Interviewer: The target is a chalcone isomerase domain-containing protein from Vibrio: MSWFVFDIYDSKLVTPNGEFEVNADVTPHPLALEIRYLRDISREDLLSATEEQWQKMGITAKKPWRDSLELIFPNIKKGDKLTYITDGEKGRLLFIRHDSDKAEVAGDVADQELNDAFLAIWLSPKTQYPSLRAKLIGWNQ

The starting nanobody, numbered sequentially along its chain, is: QVQLQESGGGLVQAGGSLRLSCAASGSTISSYMVTWYRQAPGKQREWVATMYERDVSLYASSVEGRFTLSRDNAKNTVYLQMNSLKPEDTAVYYCNLAENSRAYWGQGTQVTVSS

This is the structural model for those sequences.
Amino acid sequence: MSWFVFDIYDSKLVTPNGEFEVNADVTPHPLALEIRYLRDISREDLLSATEEQWQKMGITAKKPWRDSLELIFPNIKKGDKLTYITDGEKGRLLFIRHDSDKAEVAGDVADQELNDAFLAIWLSPKTQYPSLRAKLIGWNQ
Amino acid sequence: QVQLQESGGGLVQAGGSLRLSCAASGSTISSYMVTWYRQAPGKQREWVATMYERDVSLYASSVEGRFTLSRDNAKNTVYLQMNSLKPEDTAVYYCNLAENSRAYWGQGTQVTVSS
Repeated sequence: MSWFVFDIYDSKLVTPNGEFEVNADVTPHPLALEIRYLRDISREDLLSATEEQWQKMGITAKKPWRDSLELIFPNIKKGDKLTYITDGEKGRLLFIRHDSDKAEVAGDVADQELNDAFLAIWLSPKTQYPSLRAKLIGWNQ
Repeated sequence: QVQLQESGGGLVQAGGSLRLSCAASGSTISSYMVTWYRQAPGKQREWVATMYERDVSLYASSVEGRFTLSRDNAKNTVYLQMNSLKPEDTAVYYCNLAENSRAYWGQGTQVTVSS
């Protein structure tokens, strides 16, 4: 049930080098991850889907993580976009409604472990969607 | 190909202000992720600020409240307004523009803040 993540059609990763650098050992460069949704998804379903993906990837969710995301995640309508901008330690979630040309700041992720866990859903080698990951990081090029 | 030219650096006393510019040629910049970095002598390059969709910005904690990113699409130029400058802000400042799998860097502009 619940797959806004698996129903995402139009995803894009933007990095300052134009590439994703697995195992880089320097200060993380910012990246932006764009996610456009193909169906309506409630805040609760986003939260449950995120936790389900962590569980499937062997990531042990910490109790404050759900509380933090509950304050941040919006209710999604079909065609809405979330954009996550991060420096590798913290991030900012933008919400862009399908019928608006304005972005709202949905909230910030201040906890580096949560930031890493959130990005892992799409960018980890353990992602449940390795073909999507390969597309996002440009390995098929 | 996009080419970037930073300008606006210089010598300024602590507490002063500078506005850095990053002028682009070869493509419009309206859809790019804009990032400023800085590098002090003998240190690793440090992220300063990023602006993306709808000009929403994220700032390093060391500069938040003092620095402001903006862009003027008509002039194809990005700005970093730097207020309340401190000696610790002394560095070469670099502009980066990124879109999809393409990214462009300027040559840098020196900012020196004297105490």

Designer: Every structure and binding effect here comes from computed models of the complex, not from measurement.

Interviewer: In the binder's CDR3, Asn96 and Ala98 rest on target Pro16, and Asn96 hydrogen-bonds to its backbone. Say we introduce N96M and A98T. Gain, loss, or no real change?

Designer: A large predicted loss. The variant has no reliable docked position, so contacts can't explain the result.

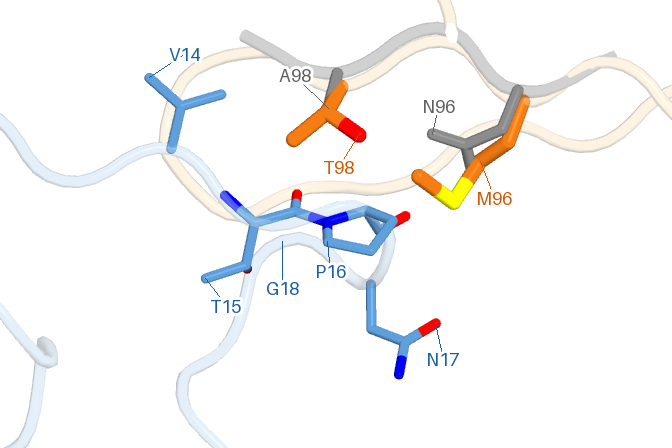
N96M and A98T overlaid on the earlier pose near target Thr15, Pro16 and Asn17, with old side chains gray, new ones orange and target residues blue. In every panel, a dashed line is a polar contact in that particular model; the text follows the consensus of the predictions, so the two can differ.

Interviewer: Binder Val56 touches target Arg92, Leu94 and Val105, while Ser101 grazes target Gly18. Would binding be better or worse after V56L and S101R?

Designer: Better, in the prediction, and both enter the working design. Leu56 trades target Val105 for Ile85, Arg101 still only grazes Gly18, and binder Arg54 gains target Leu94 and Ile96. Fuller hydrophobic packing on the target's strands may help, though neither mutation is isolated.

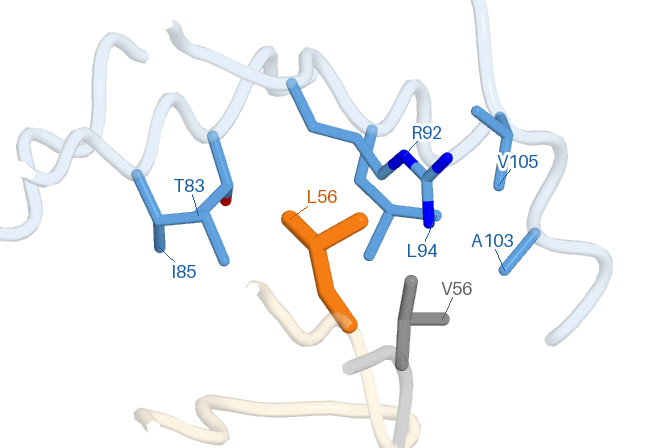
V56L beside target Ile85, Arg92, Leu94 and Val105.

Interviewer: Thr50, in CDR2, lies against target Pro30. Is the T50L variant a weaker or stronger partner?

Designer: Stronger, the models suggest, so the working design keeps it. Leu50 meets target Ile85 instead, probably extending the nonpolar cover over that strand.

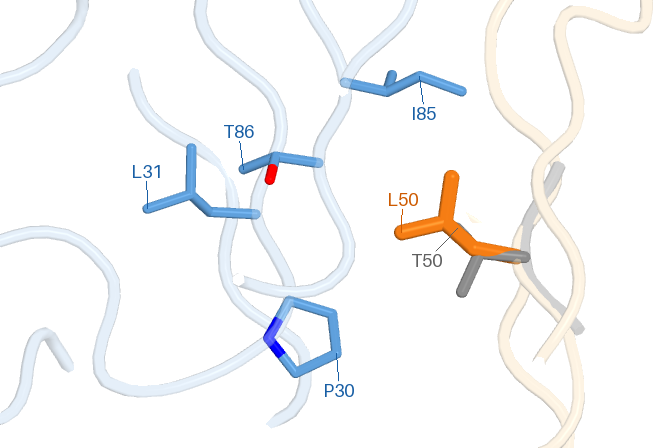
T50L near target Pro30 and Ile85.

Interviewer: Binder Leu56 contacts target Ile85, Arg92 and Leu94, and Leu58 contacts target Ile85, Thr86 and Lys90. Suppose we make L56E and L58M. Gain, loss, or neither?

Designer: A predicted loss. Glu56 forms a salt bridge with Arg92 but leaves Ile85, while Met58 touches Ile85 and Arg92. Binder Arg54 loses its salt bridge to target Asp101, and binder Tyr59 its backbone hydrogen bond to Lys90. The new charge pair apparently can't compensate.

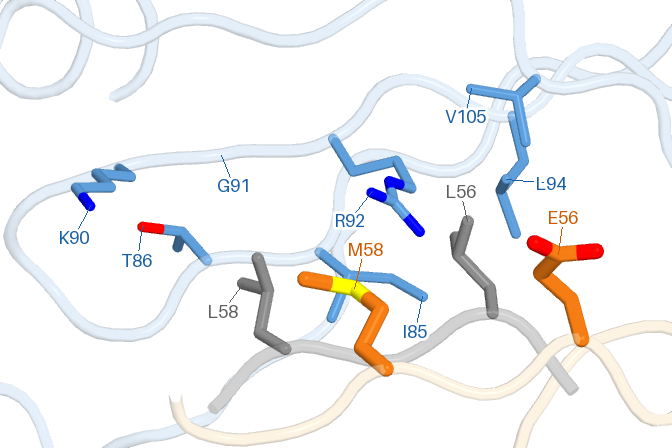
L56E and L58M among target Ile85, Lys90, Arg92 and Leu94.

Interviewer: Binder Tyr52 sits against target Val14, Ala32, Thr83 and Ile85 and hydrogen-bonds to Glu34. Is binding better or worse with Y52F, plus L56Q at that Ile85-facing leucine?

Designer: Much worse, as modelled. Phe52 keeps the packing but lacks the hydroxyl for Glu34, and Gln56 retains only target Leu94. Both losses could contribute.

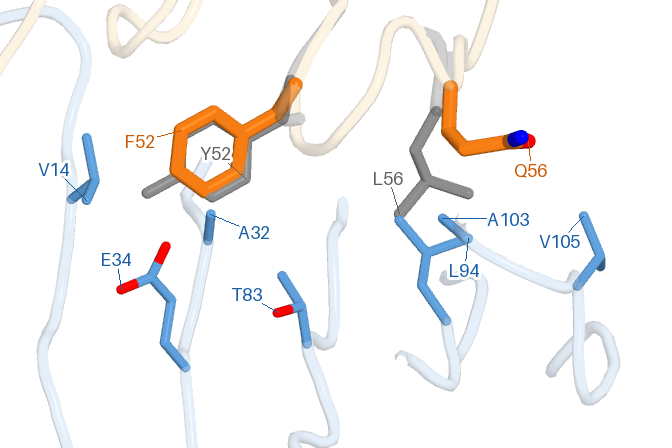
Y52F and L56Q with target Val14, Glu34, Thr83 and Leu94.

Interviewer: Thr35, in CDR1, just brushes target Pro16. Does T35I make a weaker or stronger partner?

Designer: A far weaker one is predicted. Ile35 presses on target Pro16 and Pro30, while binder Tyr37 loses Pro16. Crowding is possible, but the contacts hardly explain so large a drop.

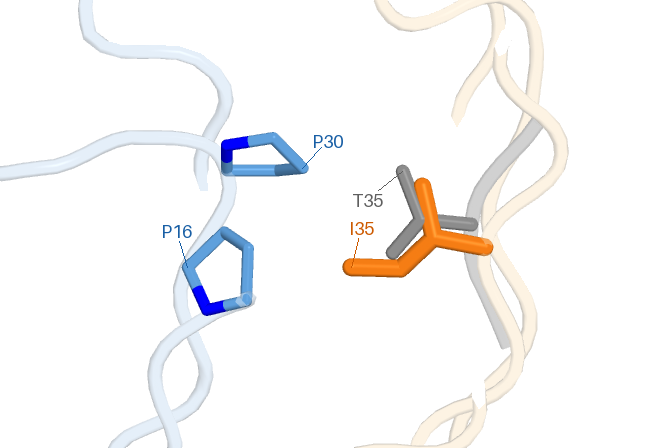
T35I beside target Pro16 and Pro30.

Interviewer: Binder Asn96 holds the target's Pro16 backbone, and Asn100 skims target Lys12, Leu13, Val14 and Gly18. Say we introduce N96S and N100E. Gain, loss, or no change?

Designer: No real change is predicted, so neither is kept. Ser96 preserves the hydrogen bond, which may be enough there, and Glu100 leans on Lys12.

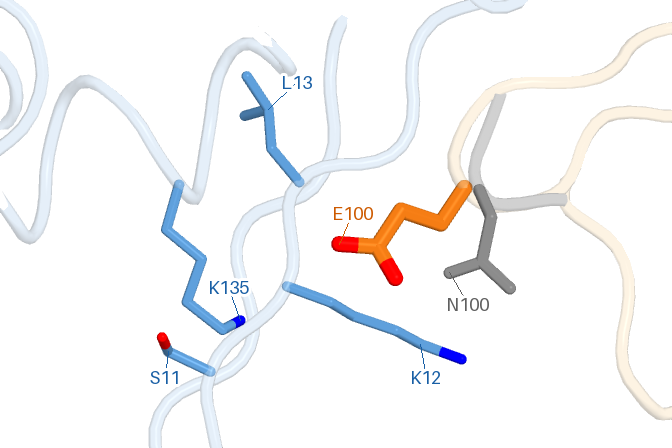
N100E near target Lys12 and Leu13.

Interviewer: Would binding be better or worse after L56E and N96T, replacing the leucine on target Ile85 and the asparagine on target Pro16?

Designer: Worse, by prediction. Glu56 again pairs with target Arg92 and gives up Ile85, while Thr96 loses the hydrogen bond and scarcely reaches Pro16. Either could be responsible.

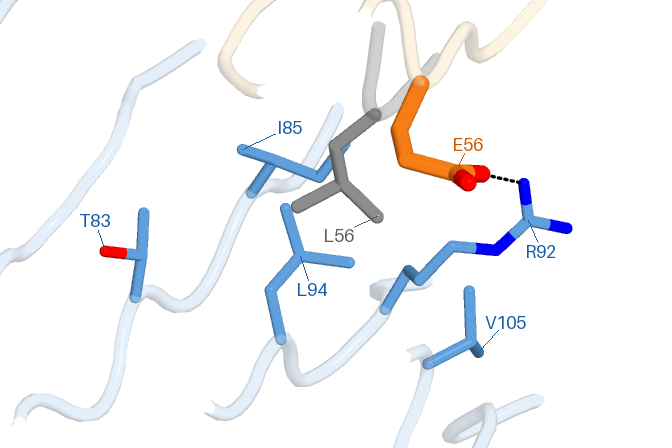
L56E beside target Ile85, Arg92 and Leu94.

Interviewer: Does L56F alone, at that leucine among target Ile85, Arg92 and Leu94, give a weaker or stronger partner?

Designer: Far weaker, in the models. The ring keeps Leu94 but shifts to target Ala103, Glu104 and Val105. Binder Leu50 also loses Ile85, and binder Glu53 its hydrogen bond to target Thr83. Shape seems to matter as well as hydrophobicity.

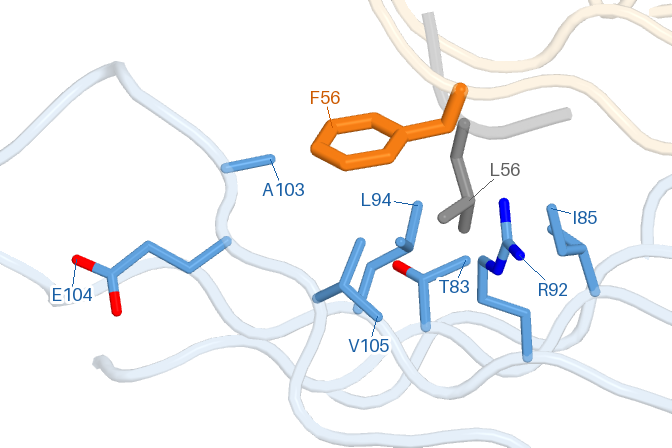
L56F among target Ile85, Leu94, Ala103 and Val105.

Interviewer: Besides bonding to Thr83, Glu53 forms a salt bridge with target Lys81, touches target Leu94 and Ile96, and lies near the target's like-charged Glu34. Say we make E53N. Gain, loss, or neither?

Designer: A large computed loss. Asn53 makes only faint contact with Leu94. The lost bonds and packing probably outweigh any relief from repulsion.

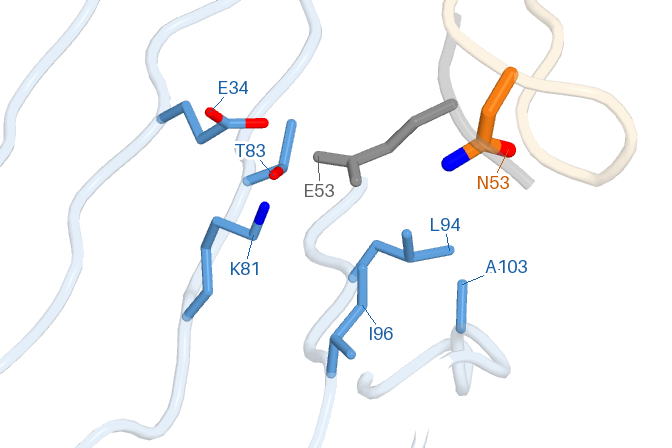
E53N near target Glu34, Lys81 and Thr83.

Interviewer: Binder Glu99 hardly reaches target Val14. Better or worse after E99L?

Designer: Neither; predicted binding is similar, and Glu99 stays. Leu99 is just as marginal, suggesting this position contributes little.

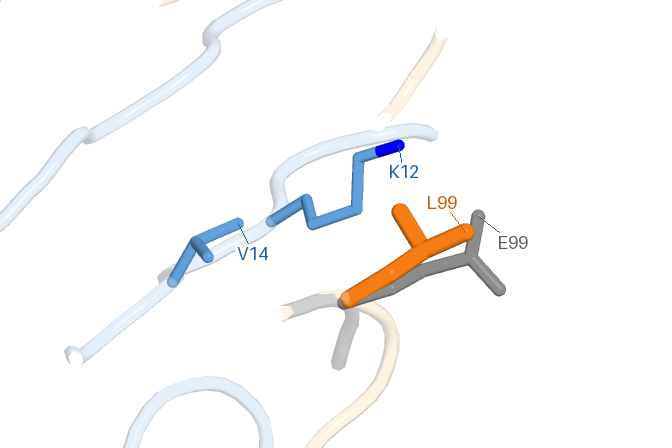
E99L near target Lys12 and Val14.

Interviewer: In the working design, Arg101 now hydrogen-bonds to the backbones of target Gly18 and Ile137 and touches Gly138. Is the R101W variant weaker or stronger?

Designer: Apparently neither, as computed, so Arg101 remains. Trp101 lies across target Gly18, Leu136, Ile137 and Gly138, perhaps making up in packing what it loses in hydrogen bonds.

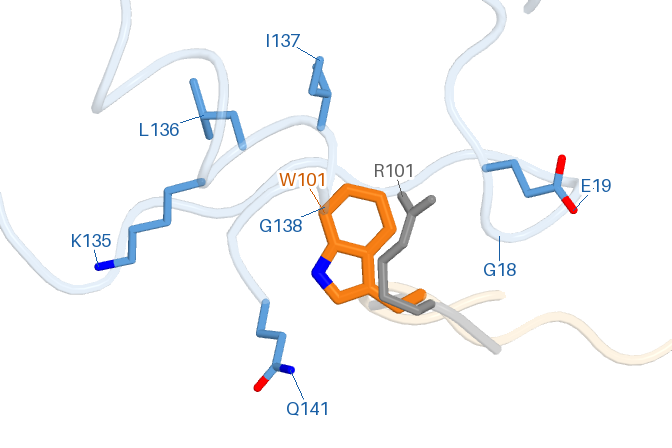
R101W beside target Gly18, Leu136, Ile137 and Gly138.

Interviewer: Binder Met33 contacts target Val14, Thr15, Pro16 and Leu31, and Tyr52 spans the strands around target Glu34. Suppose we introduce M33L and Y52E. Gain, loss, or no change?

Designer: A large predicted loss. Leu33 keeps only Val14, Glu52 only target Ile85, and binder Glu53 switches from target Lys81 to Lys12. Lost packing and another acid near Glu34 are plausible causes, but the mutations can't be separated.

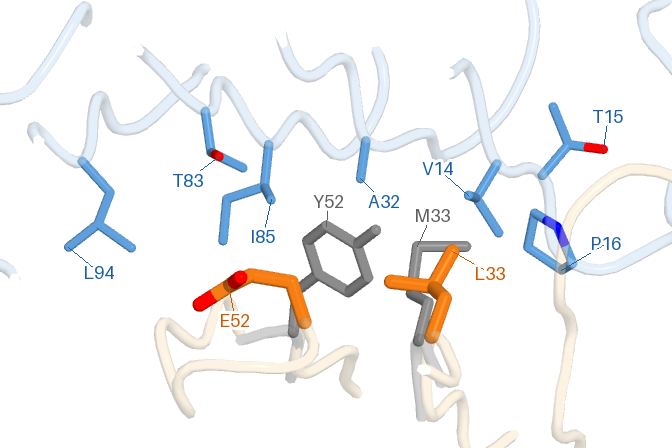
M33L and Y52E with target Val14, Pro16, Ala32 and Ile85.

Interviewer: Binder Leu58 rests on target Ile85, Thr86 and Lys90, and Ala98 on target Pro16. Would binding be better or worse after L58F and A98S?

Designer: Much worse, the prediction says. Phe58 contacts target Ile85 and Arg92, and Ser98 hydrogen-bonds to the target's Thr15 backbone. Binder Glu53 loses its bond to target Thr83, so one or both mutations may shift how the binder sits.

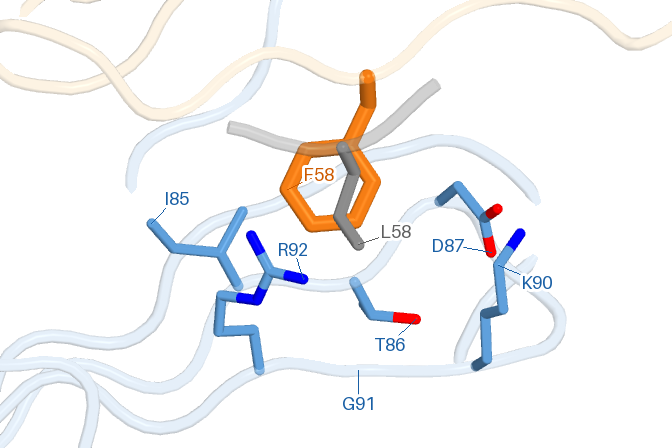
L58F among target Ile85, Thr86, Lys90 and Arg92.

Interviewer: Back at binder Glu53, partner of target Lys81 and Thr83, is E53M weaker or stronger?

Designer: Far weaker, as modelled. Met53 touches only target Ile96, and neighbouring Arg54 loses its salt bridge to target Asp101. Both neutral replacements fare badly, which points to the carboxylate.

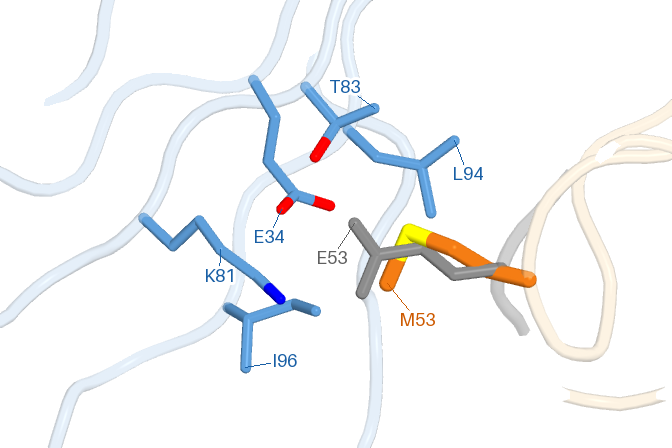
E53M near target Lys81, Thr83 and Ile96.

Interviewer: Say we make L58M alone, at the leucine on target Ile85, Thr86 and Lys90. Gain, loss, or neither?

Designer: A predicted loss. Met58 adds target Asp87 and Gly91, but binder Tyr59 and Arg54 lose their respective bonds to target Lys90 and the Asp101 side chain. The wider reach seems to come at its neighbours' expense.

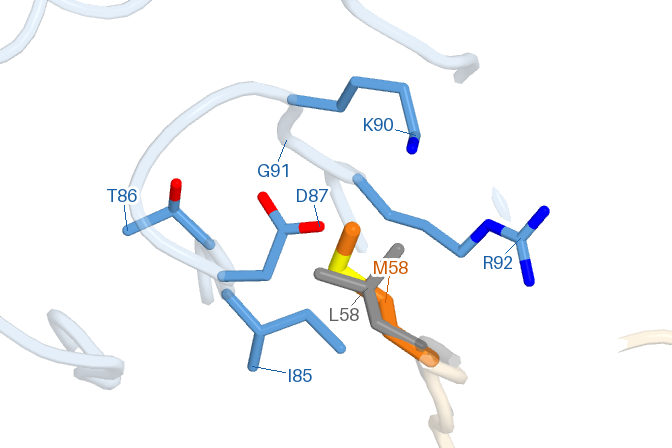
L58M beside target Ile85, Asp87, Lys90 and Gly91.

Interviewer: And is binding better or worse with L56Q alone, at the leucine on target Ile85, Arg92 and Leu94?

Designer: Worse, by prediction. Gln56 keeps only Leu94. Every replacement for Leu56 loses Ile85, suggesting that contact matters. The drop is larger when Y52F accompanies L56Q, so the tyrosine hydroxyl probably helps too.

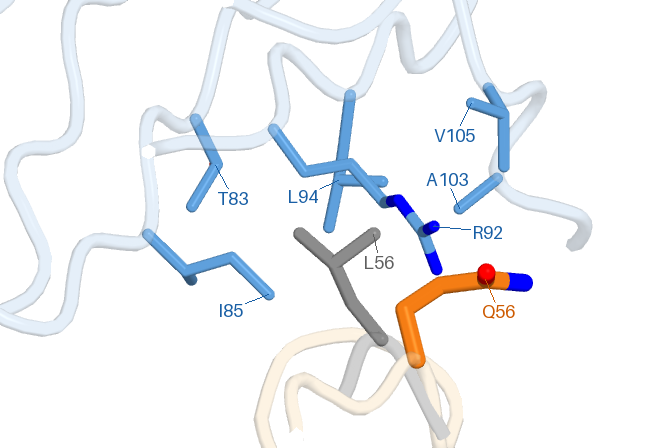
L56Q near target Ile85, Arg92 and Leu94.

Interviewer: Which design comes out best overall?

Designer: The one carrying V56L, S101R and T50L, with a confidently modelled interface and far better predicted binding than the start: QVQLQESGGGLVQAGGSLRLSCAASGSTISSYMVTWYRQAPGKQREWVALMYERDLSLYASSVEGRFTLSRDNAKNTVYLQMNSLKPEDTAVYYCNLAENRRAYWGQGTQVTVSS

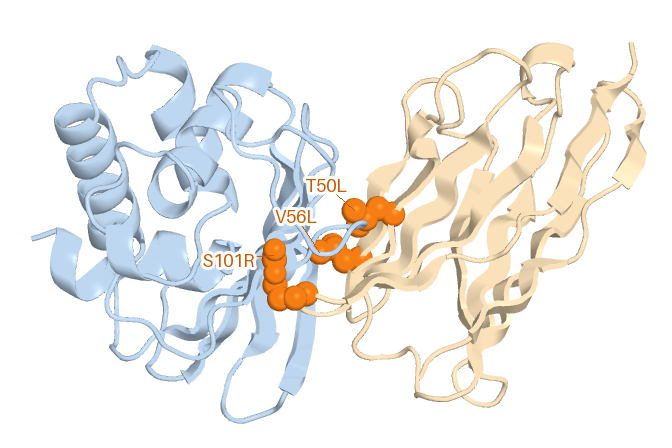
The final complex, with the target pale blue, the binder pale orange, and V56L, S101R and T50L as orange spheres.

Interviewer: So what does this target want from a binder?

Designer: The predictions favor a CDR2 fitted closely to the target's strands, with leucines at 50, 56 and 58 around target Ile85. Beside them, Tyr52 offers a ring for packing and a hydroxyl for target Glu34, Glu53 an acid for target Lys81 and Thr83, and Arg54 a positive charge for target Asp101.

At the target's Pro16 loop, they favor keeping binder Met33, small residues at 35 and 98, and a hydrogen-bond donor at 96, though only position 35 is tested alone. Binder positions 99 to 101 look tolerant. The models argue against neutralizing Glu53, putting polar or aromatic side chains at 56, or adding bulk at 35 or length at 58, where new contacts come at the cost of existing ones.